# Nanobody substitutions against a FeoA-like domain

The target is a bacterial ferrous iron transporter FeoA-like domain-containing protein.

Target sequence: MPLTFAKPGHTGVIQRILGKDEARRHLESLGFVVGAAVSVVAERGGNLILQIRDSRVALDRATASRILIS

Starting nanobody, numbered sequentially: QLQLVETGGGLVKPGGSLRLSCVVSGFISGPYLSAWVRQAPGKELEWVSSILSEDGATYYEDSVKGRFTISTDNAKNTLYLQMSSLKPEDTAVYYCARWVYPEDTVAESHWGQGTQVTVSS

Backbone model:
Amino acid sequence: MPLTFAKPGHTGVIQRILGKDEARRHLESLGFVVGAAVSVVAERGGNLILQIRDSRVALDRATASRILIS
Amino acid sequence: QLQLVETGGGLVKPGGSLRLSCVVSGFISGPYLSAWVRQAPGKELEWVSSILSEDGATYYEDSVKGRFTISTDNAKNTLYLQMSSLKPEDTAVYYCARWVYPEDTVAESHWGQGTQVTVSS
Repeated sequence: MPLTFAKPGHTGVIQRILGKDEARRHLESLGFVVGAAVSVVAERGGNLILQIRDSRVALDRATASRILIS
Repeated sequence: QLQLVETGGGLVKPGGSLRLSCVVSGFISGPYLSAWVRQAPGKELEWVSSILSEDGATYYEDSVKGRFTISTDNAKNTLYLQMSSLKPEDTAVYYCARWVYPEDTVAESHWGQGTQVTVSS
């Protein structure tokens, strides 16, 4: 499931990160890696506010759609 | 650029089966995700199933696991959803969609116009 279909309060496990190496490496540097848990905290102004490990990260919907969860 | 056209929807009794087809025309290079997404009357869009272009990995929403099968025929540029053991709650407009992930632009989604599936006695 693309992360953009998850509602606030949903927690999923990252299955894939889609795209070319640069975009994937950027997301990985923020903590988005296969097997990591990610929680949707809020949706605000076209962005998703996400909890990943000990961090909160804002991603726009286009960037968040690169992350597949279960 | 990309055009997606769904067919195969219809009226079917509970426990019945349908096969949805989505013919994709046009081309965008790079990895992509193909998906089925549905919308019941008055409800939000609900992701149903996805298949990855890179390795053919498939993913299913919990309520359809074991009943629905996503597949592709690359020779025909066609995405399929085989639906079985259909229930009234599967009644929805079913959209095929494709997310493309170009390196130098934002991710894009491309959608068909949908096909109606009605499961009723």

All structures and binding effects here are computed predictions, not measurements.

## The central face: CDR3 and CDR2

Step 1 makes W99Y in CDR3, with no predicted change from the baseline, which remains the starting design. W99 rests against target F5, whereas the tyrosine meets target S65, and binder A107 picks up target A62. The new contacts may offset the lost one.

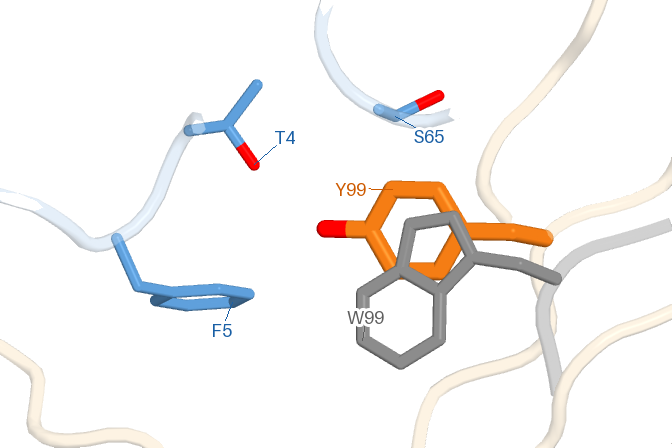
W99Y beside target T4, F5 and S65, with the old side chain in gray, the new one in orange and target residues in blue. Each close-up shows one of several predicted models, with close polar atoms joined by dashes; the text follows the consensus of the predictions, so the two can differ.

For S50K, Y59L and Y101P in step 2, predicted binding is far lower, and the set is dropped. In the baseline, S50 grazes target P2 and Y59 lies against target Q15. Y101 covers target L18, S65 and R66 and hydrogen-bonds to the S65 backbone. The variant cannot be placed reliably on the target. Proline removes a well-used ring and may distort CDR3, but any of the substitutions could contribute.

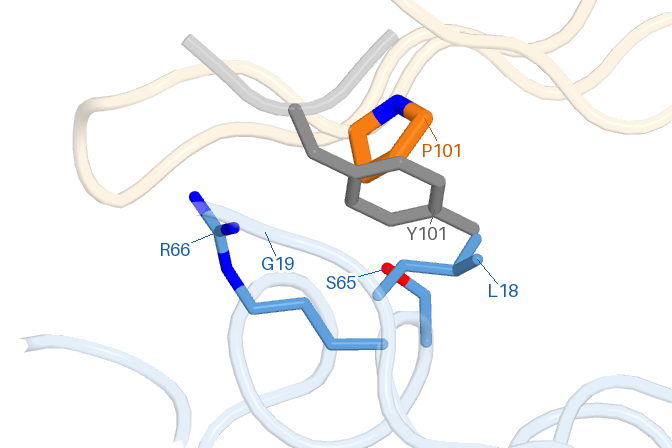
Y101P with target L18, G19, S65 and R66.

Step 3, the variant with L52V and S109E, gives a predicted affinity gain and becomes the baseline. The smaller V52 keeps target R16 and L18 but releases target L68, which binder Y59 now touches. Binder L33 shifts from target P2 to L18, and binder W99 adds target S65. Position 109 has no stable target contact before or after. Repacking around the target's leucines is a plausible cause, though neither substitution is tested alone.

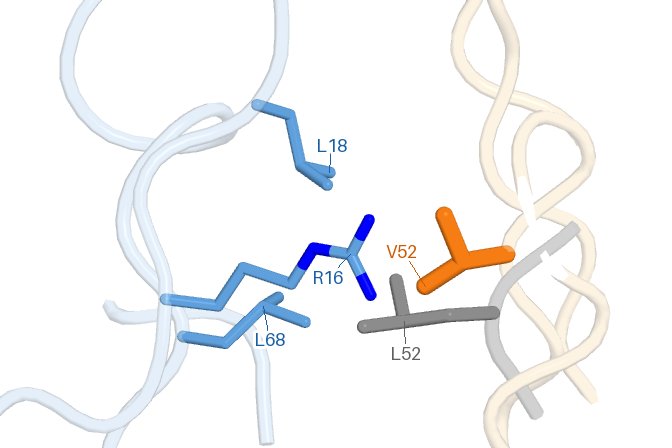
L52V with target R16, L18 and L68.

Step 4 makes V106T in CDR3, with no predicted change from the baseline. Valine and threonine are similar in shape and both only brush target A62, so the hydroxyl probably has little to act on. V106 stays.

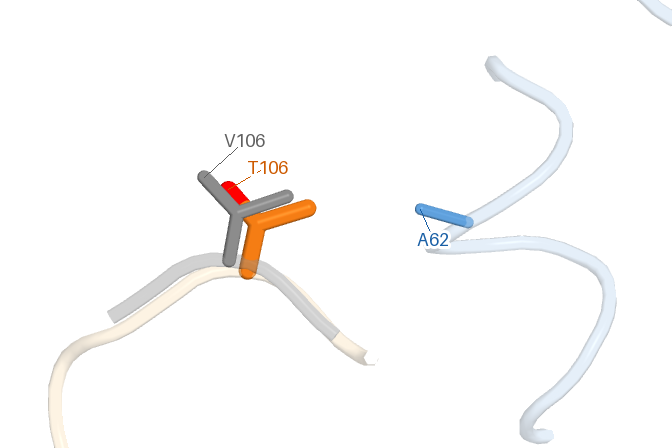
V106T with target A62.

For W99I and V106T in step 5, predicted binding is steady, and neither is kept. I99 holds the tryptophan's contacts with target F5 and S65 and adds P2, while T106 settles against target A62. Binder L33 regains target P2, and binder E109 forms a salt bridge with target R61. In exchange, binder W47 leaves target P2 and binder Y101 loses a hydrogen bond to target S65. These changes appear to cancel.

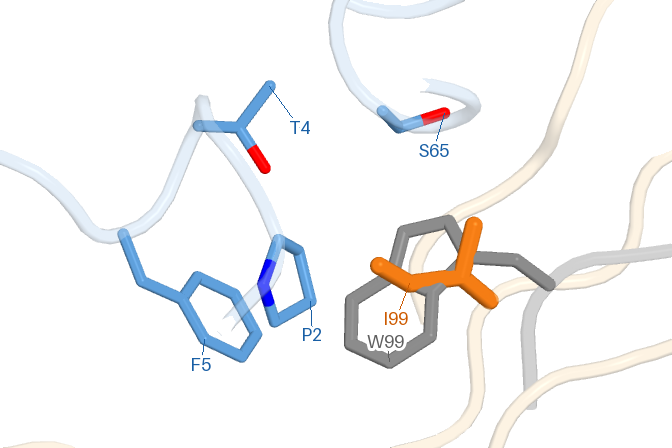
W99I with target P2, T4, F5 and S65.

Step 6, the variant with S50R and Y59I, gives a large predicted affinity loss and is discarded. Beforehand, S50 sits at the edge of target P2 and Y59 leans on target L68; afterwards, no dependable binding geometry emerges. As in step 2, a long cation replaces a small serine and position 59 loses its ring. Crowding at 50 and loss of the tyrosine are both credible causes, and these variants cannot separate them.

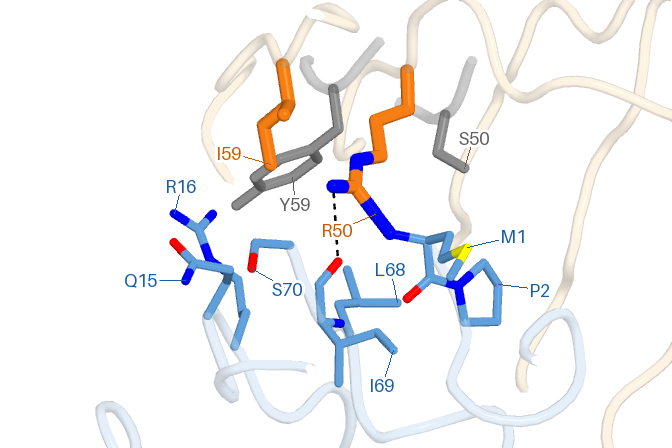
S50R and Y59I with target M1, P2, Q15, R16, L68, I69 and S70.

## Loop contacts around target R16, L18 and R66

Step 7 makes L33V in CDR1, a predicted regression from the baseline. L33 spans target L18 and L68, while valine reaches only L18. The shorter side chain probably leaves this hydrophobic patch partly uncovered, and leucine is retained.

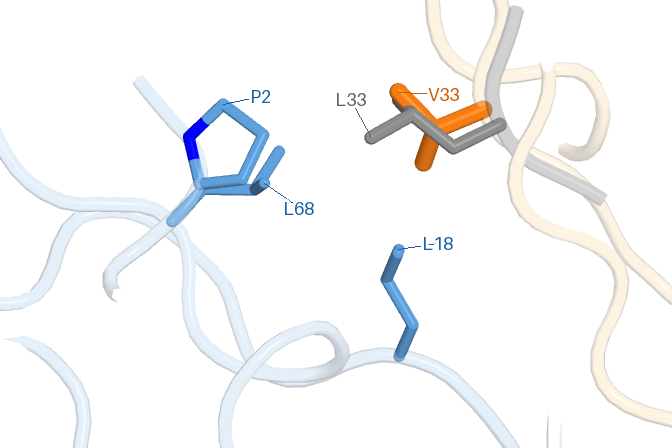
L33V with target P2, L18 and L68.

For E103D in step 8, predicted binding is higher, and the variant becomes the baseline. E103 has no persistent partner, whereas D103 hydrogen-bonds through its backbone to target R66. Neighboring binder D104 now meets target E22 and bonds to the backbone of target A23. Binder P31 reaches target G19, although W99 loses target S65. Since the charge is unchanged, the shorter side chain likely helps by letting CDR3 sit differently.

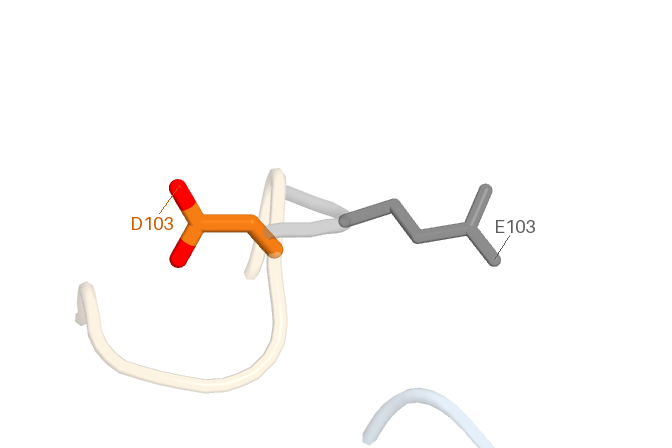
E103D, with no target residue near enough to be drawn.

Step 9, variant D55E in CDR2, gives a predicted affinity loss, so D55 stays. Either acid forms a salt bridge with target R16, but with glutamate, binder V52 no longer touches that arginine. The extra methylene may hold the charge pair in a position that spoils nearby packing.

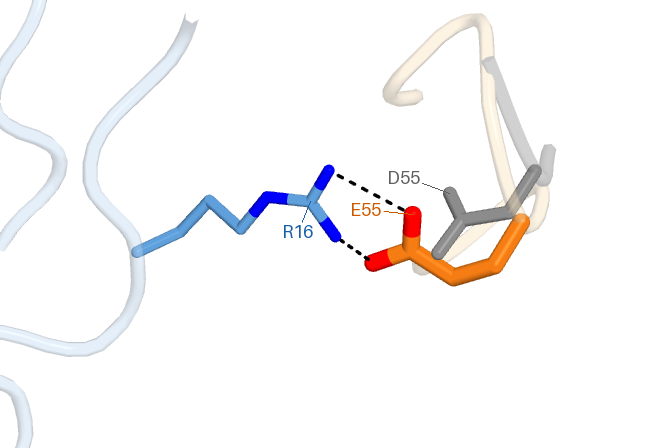
D55E with target R16.

Step 10 repeats L33V, now alongside D103, and is a large predicted regression from the baseline. Valine again keeps target L18 and loses L68. This time other binder contacts also go: P31 with target G19, V52 with target L18, and Y59 with target L68. Binder D104 gains a hydrogen bond to the target K20 backbone, apparently too little to compensate. L33 seems to support the packing around it and is kept.

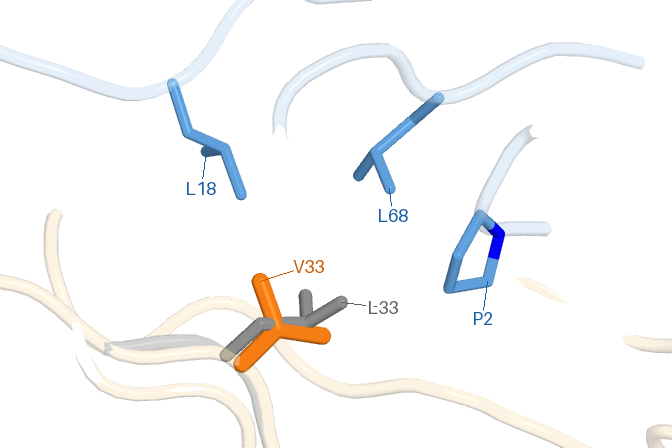
L33V with target P2, L18 and L68.

## The CDR3 tip

For D104Y in step 11, predicted binding is lower, and D104 stays. The aspartate lies against target E22 and A23 and hydrogen-bonds to the A23 backbone. Tyrosine preserves only the bond from its own backbone to target R66, and binder P31 leaves target G19. A compact polar group appears to fit this edge better than a bulky ring.

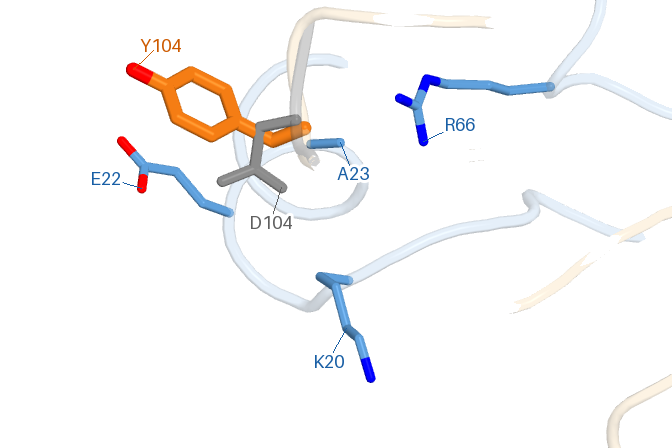
D104Y with target K20, E22, A23 and R66.

Step 12, the variant with D55T, P102Y and D103W, gives a large predicted affinity loss and is dropped. In the baseline, D55 pairs with target R16, P102 skims target K20, and the D103 backbone bonds to target R66. The variant's placement is too uncertain to assign contacts. Threonine cannot form the salt bridge, and two large aromatics may reshape the loop, but their individual effects are unknown.

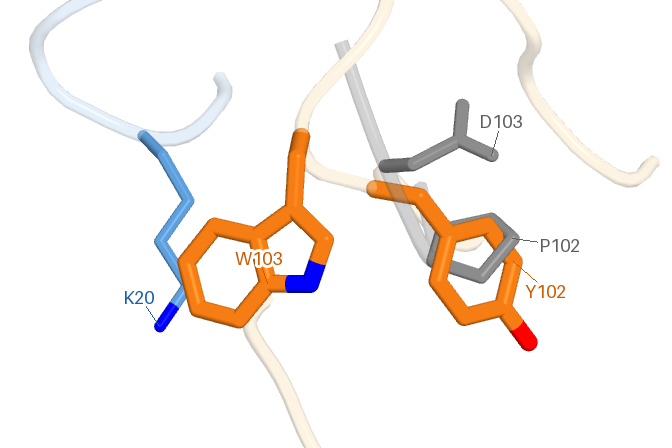
D103W and P102Y with target K20.

Step 13 makes D103W and V106K, a predicted regression from the baseline, and neither is kept. Both positions lose backbone hydrogen bonds to target R66. W103 finds no lasting partner, and K106 only grazes target D60. Binder D104 also lets go of target E22 and A23, while W99 regains target S65. The pair appears to undo much of the loop arrangement from step 8.

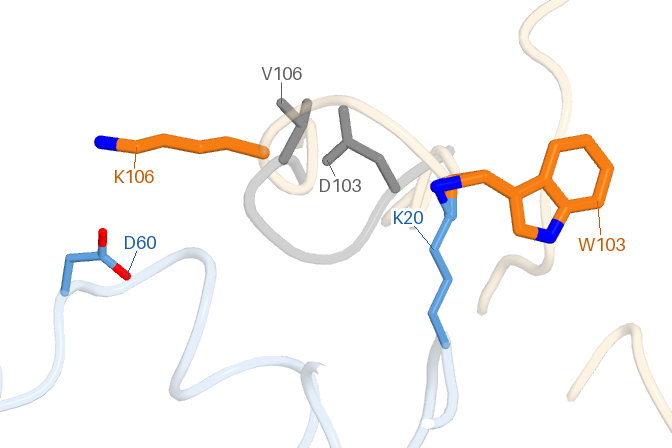
D103W and V106K with target K20 and D60.

## The surface around target P2, F5 and S65

For V52I, W99I and Y101W in step 14, predicted binding is higher, and all three enter the baseline. I52 keeps target L18 but leaves R16. I99 touches target P2, F5 and S65, where W99 meets only F5. W101 covers target L18, S65 and R66, keeping a hydrogen bond to S65 but losing the tyrosine's bond to its backbone.

Elsewhere on the binder, E44 packs against target K7, Y59 hydrogen-bonds to target R16, and E109 pairs with target R61. Binder P31, L33 and W47 lose target G19, L18 and P2, respectively. The benefit may come from a collective refit, since W99I makes the same contacts in step 5 without a net gain.

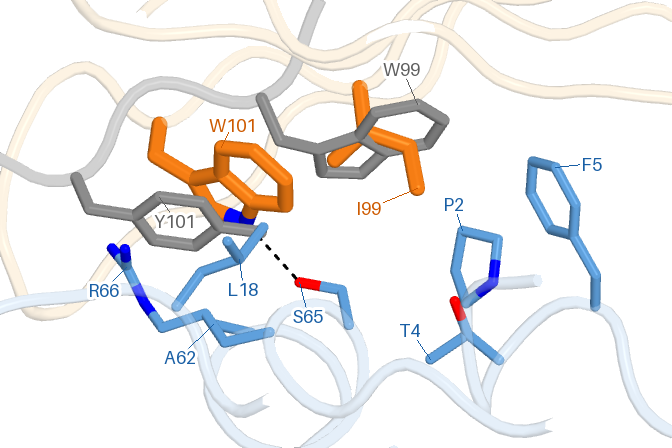
Y101W and W99I with target P2, T4, F5, L18, A62, S65 and R66.

Step 15, the variant with W101F and V106T, gives predicted affinity parity, leaving the baseline in place. F101 covers the same target residues as tryptophan without the hydrogen bond to target S65. T106 makes a backbone bond to target R66, which valine only brushes. Binder I52 gains target R16, and binder E44 loses its salt bridge to target K7. Ring packing may matter more at 101 than hydrogen bonding, although the new contacts could mask a cost.

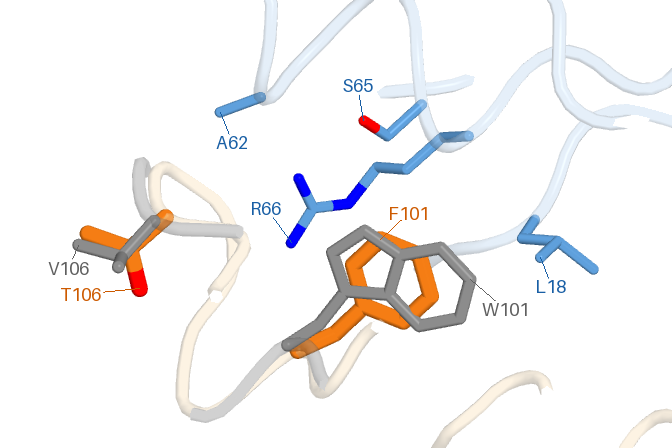
W101F and V106T with target L18, A62, S65 and R66.

Step 16 makes A35W, D104Y and V106W, a large predicted regression from the baseline, and all are discarded. A35 scarcely reaches target F5, while W35 presses on target P2 and F5. D104, which in this baseline forms a salt bridge with target K20, gives way to a tyrosine against target G19 and R66. W106 only skims target A62.

Binder W47 gains target P2 and I52 gains target R16 and L68, but binder L33 loses target P2 and L68, and E44 stops packing against target K7. The added bulk may displace useful contacts. D104Y is already unfavorable alone in step 11 and probably contributes.

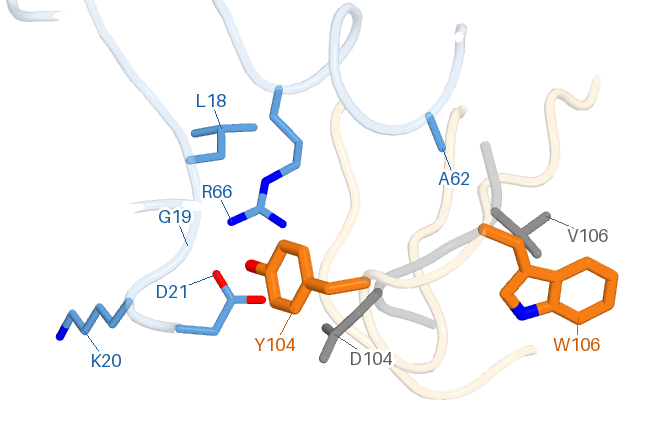
D104Y and V106W with target L18, G19, K20, D21, A62 and R66.

For W101Y in step 17, predicted binding is steady, and W101 stays. Tyrosine covers the same target L18, S65 and R66, with its hydrogen bond going to the S65 backbone, and binder I52 adds target R16. This reversal suggests that the gain in step 14 owes more to V52I, W99I or both than to the tryptophan.

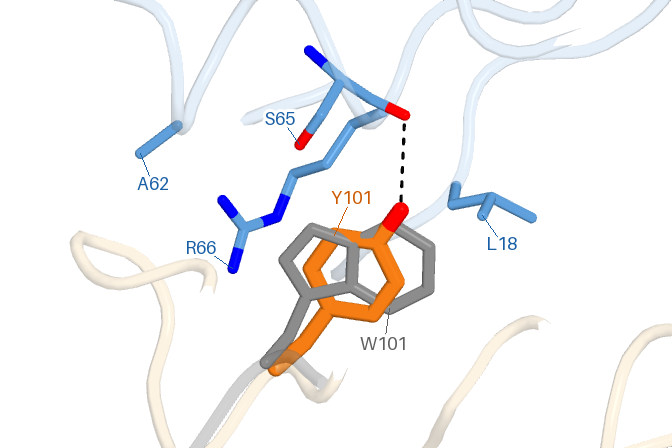
W101Y with target L18, A62, S65 and R66.

## The whole interface

The best design is the step 14 variant, which carries L52I, W99I, Y101W, E103D and S109E relative to the start. It is predicted to bind far better than the starting nanobody, and its interface is modelled with confidence.

Final sequence: QLQLVETGGGLVKPGGSLRLSCVVSGFISGPYLSAWVRQAPGKELEWVSSIISEDGATYYEDSVKGRFTISTDNAKNTLYLQMSSLKPEDTAVYYCARIVWPDDTVAEEHWGQGTQVTVSS

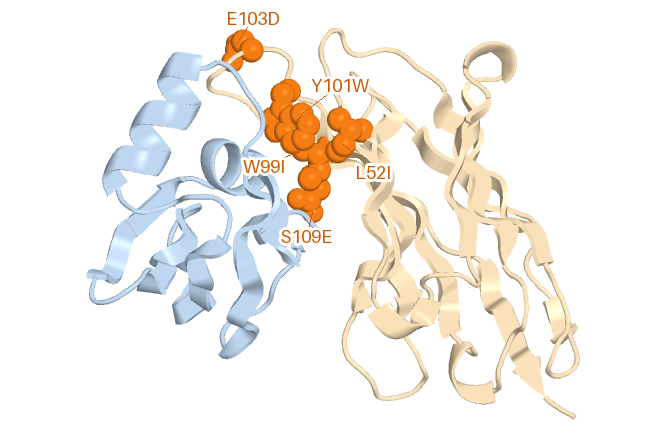
The final complex, with the target in pale blue, the binder in pale orange and side chains that differ from the start as orange spheres.

The predictions favor hydrophobic cover for two target patches. Binder V37, W47, I99 and W111 gather around target F5, while binder L33, I52, Y59 and W101 cover target L18 and L68 between them. Position 33 prefers leucine's reach to valine's. Position 101 suits an aromatic ring, with tryptophan, tyrosine and phenylalanine variants faring similarly. Position 99 tolerates either an aromatic or isoleucine.

Around that core, the models favor acids. Binder D55 pairs with target R16, D104 with target K20, and the D103 backbone with target R66, and aspartate outranks glutamate at both 55 and 103. Binder E44 and E109 pair with target K7 and R61, though their individual value is untested.

The substitutions to avoid on these predictions are L33V, D55E and D104Y. Evidence from combined substitutions also argues against long cations at 50 together with loss of Y59, proline at 101, and bulky aromatics at 35 or across the CDR3 tip.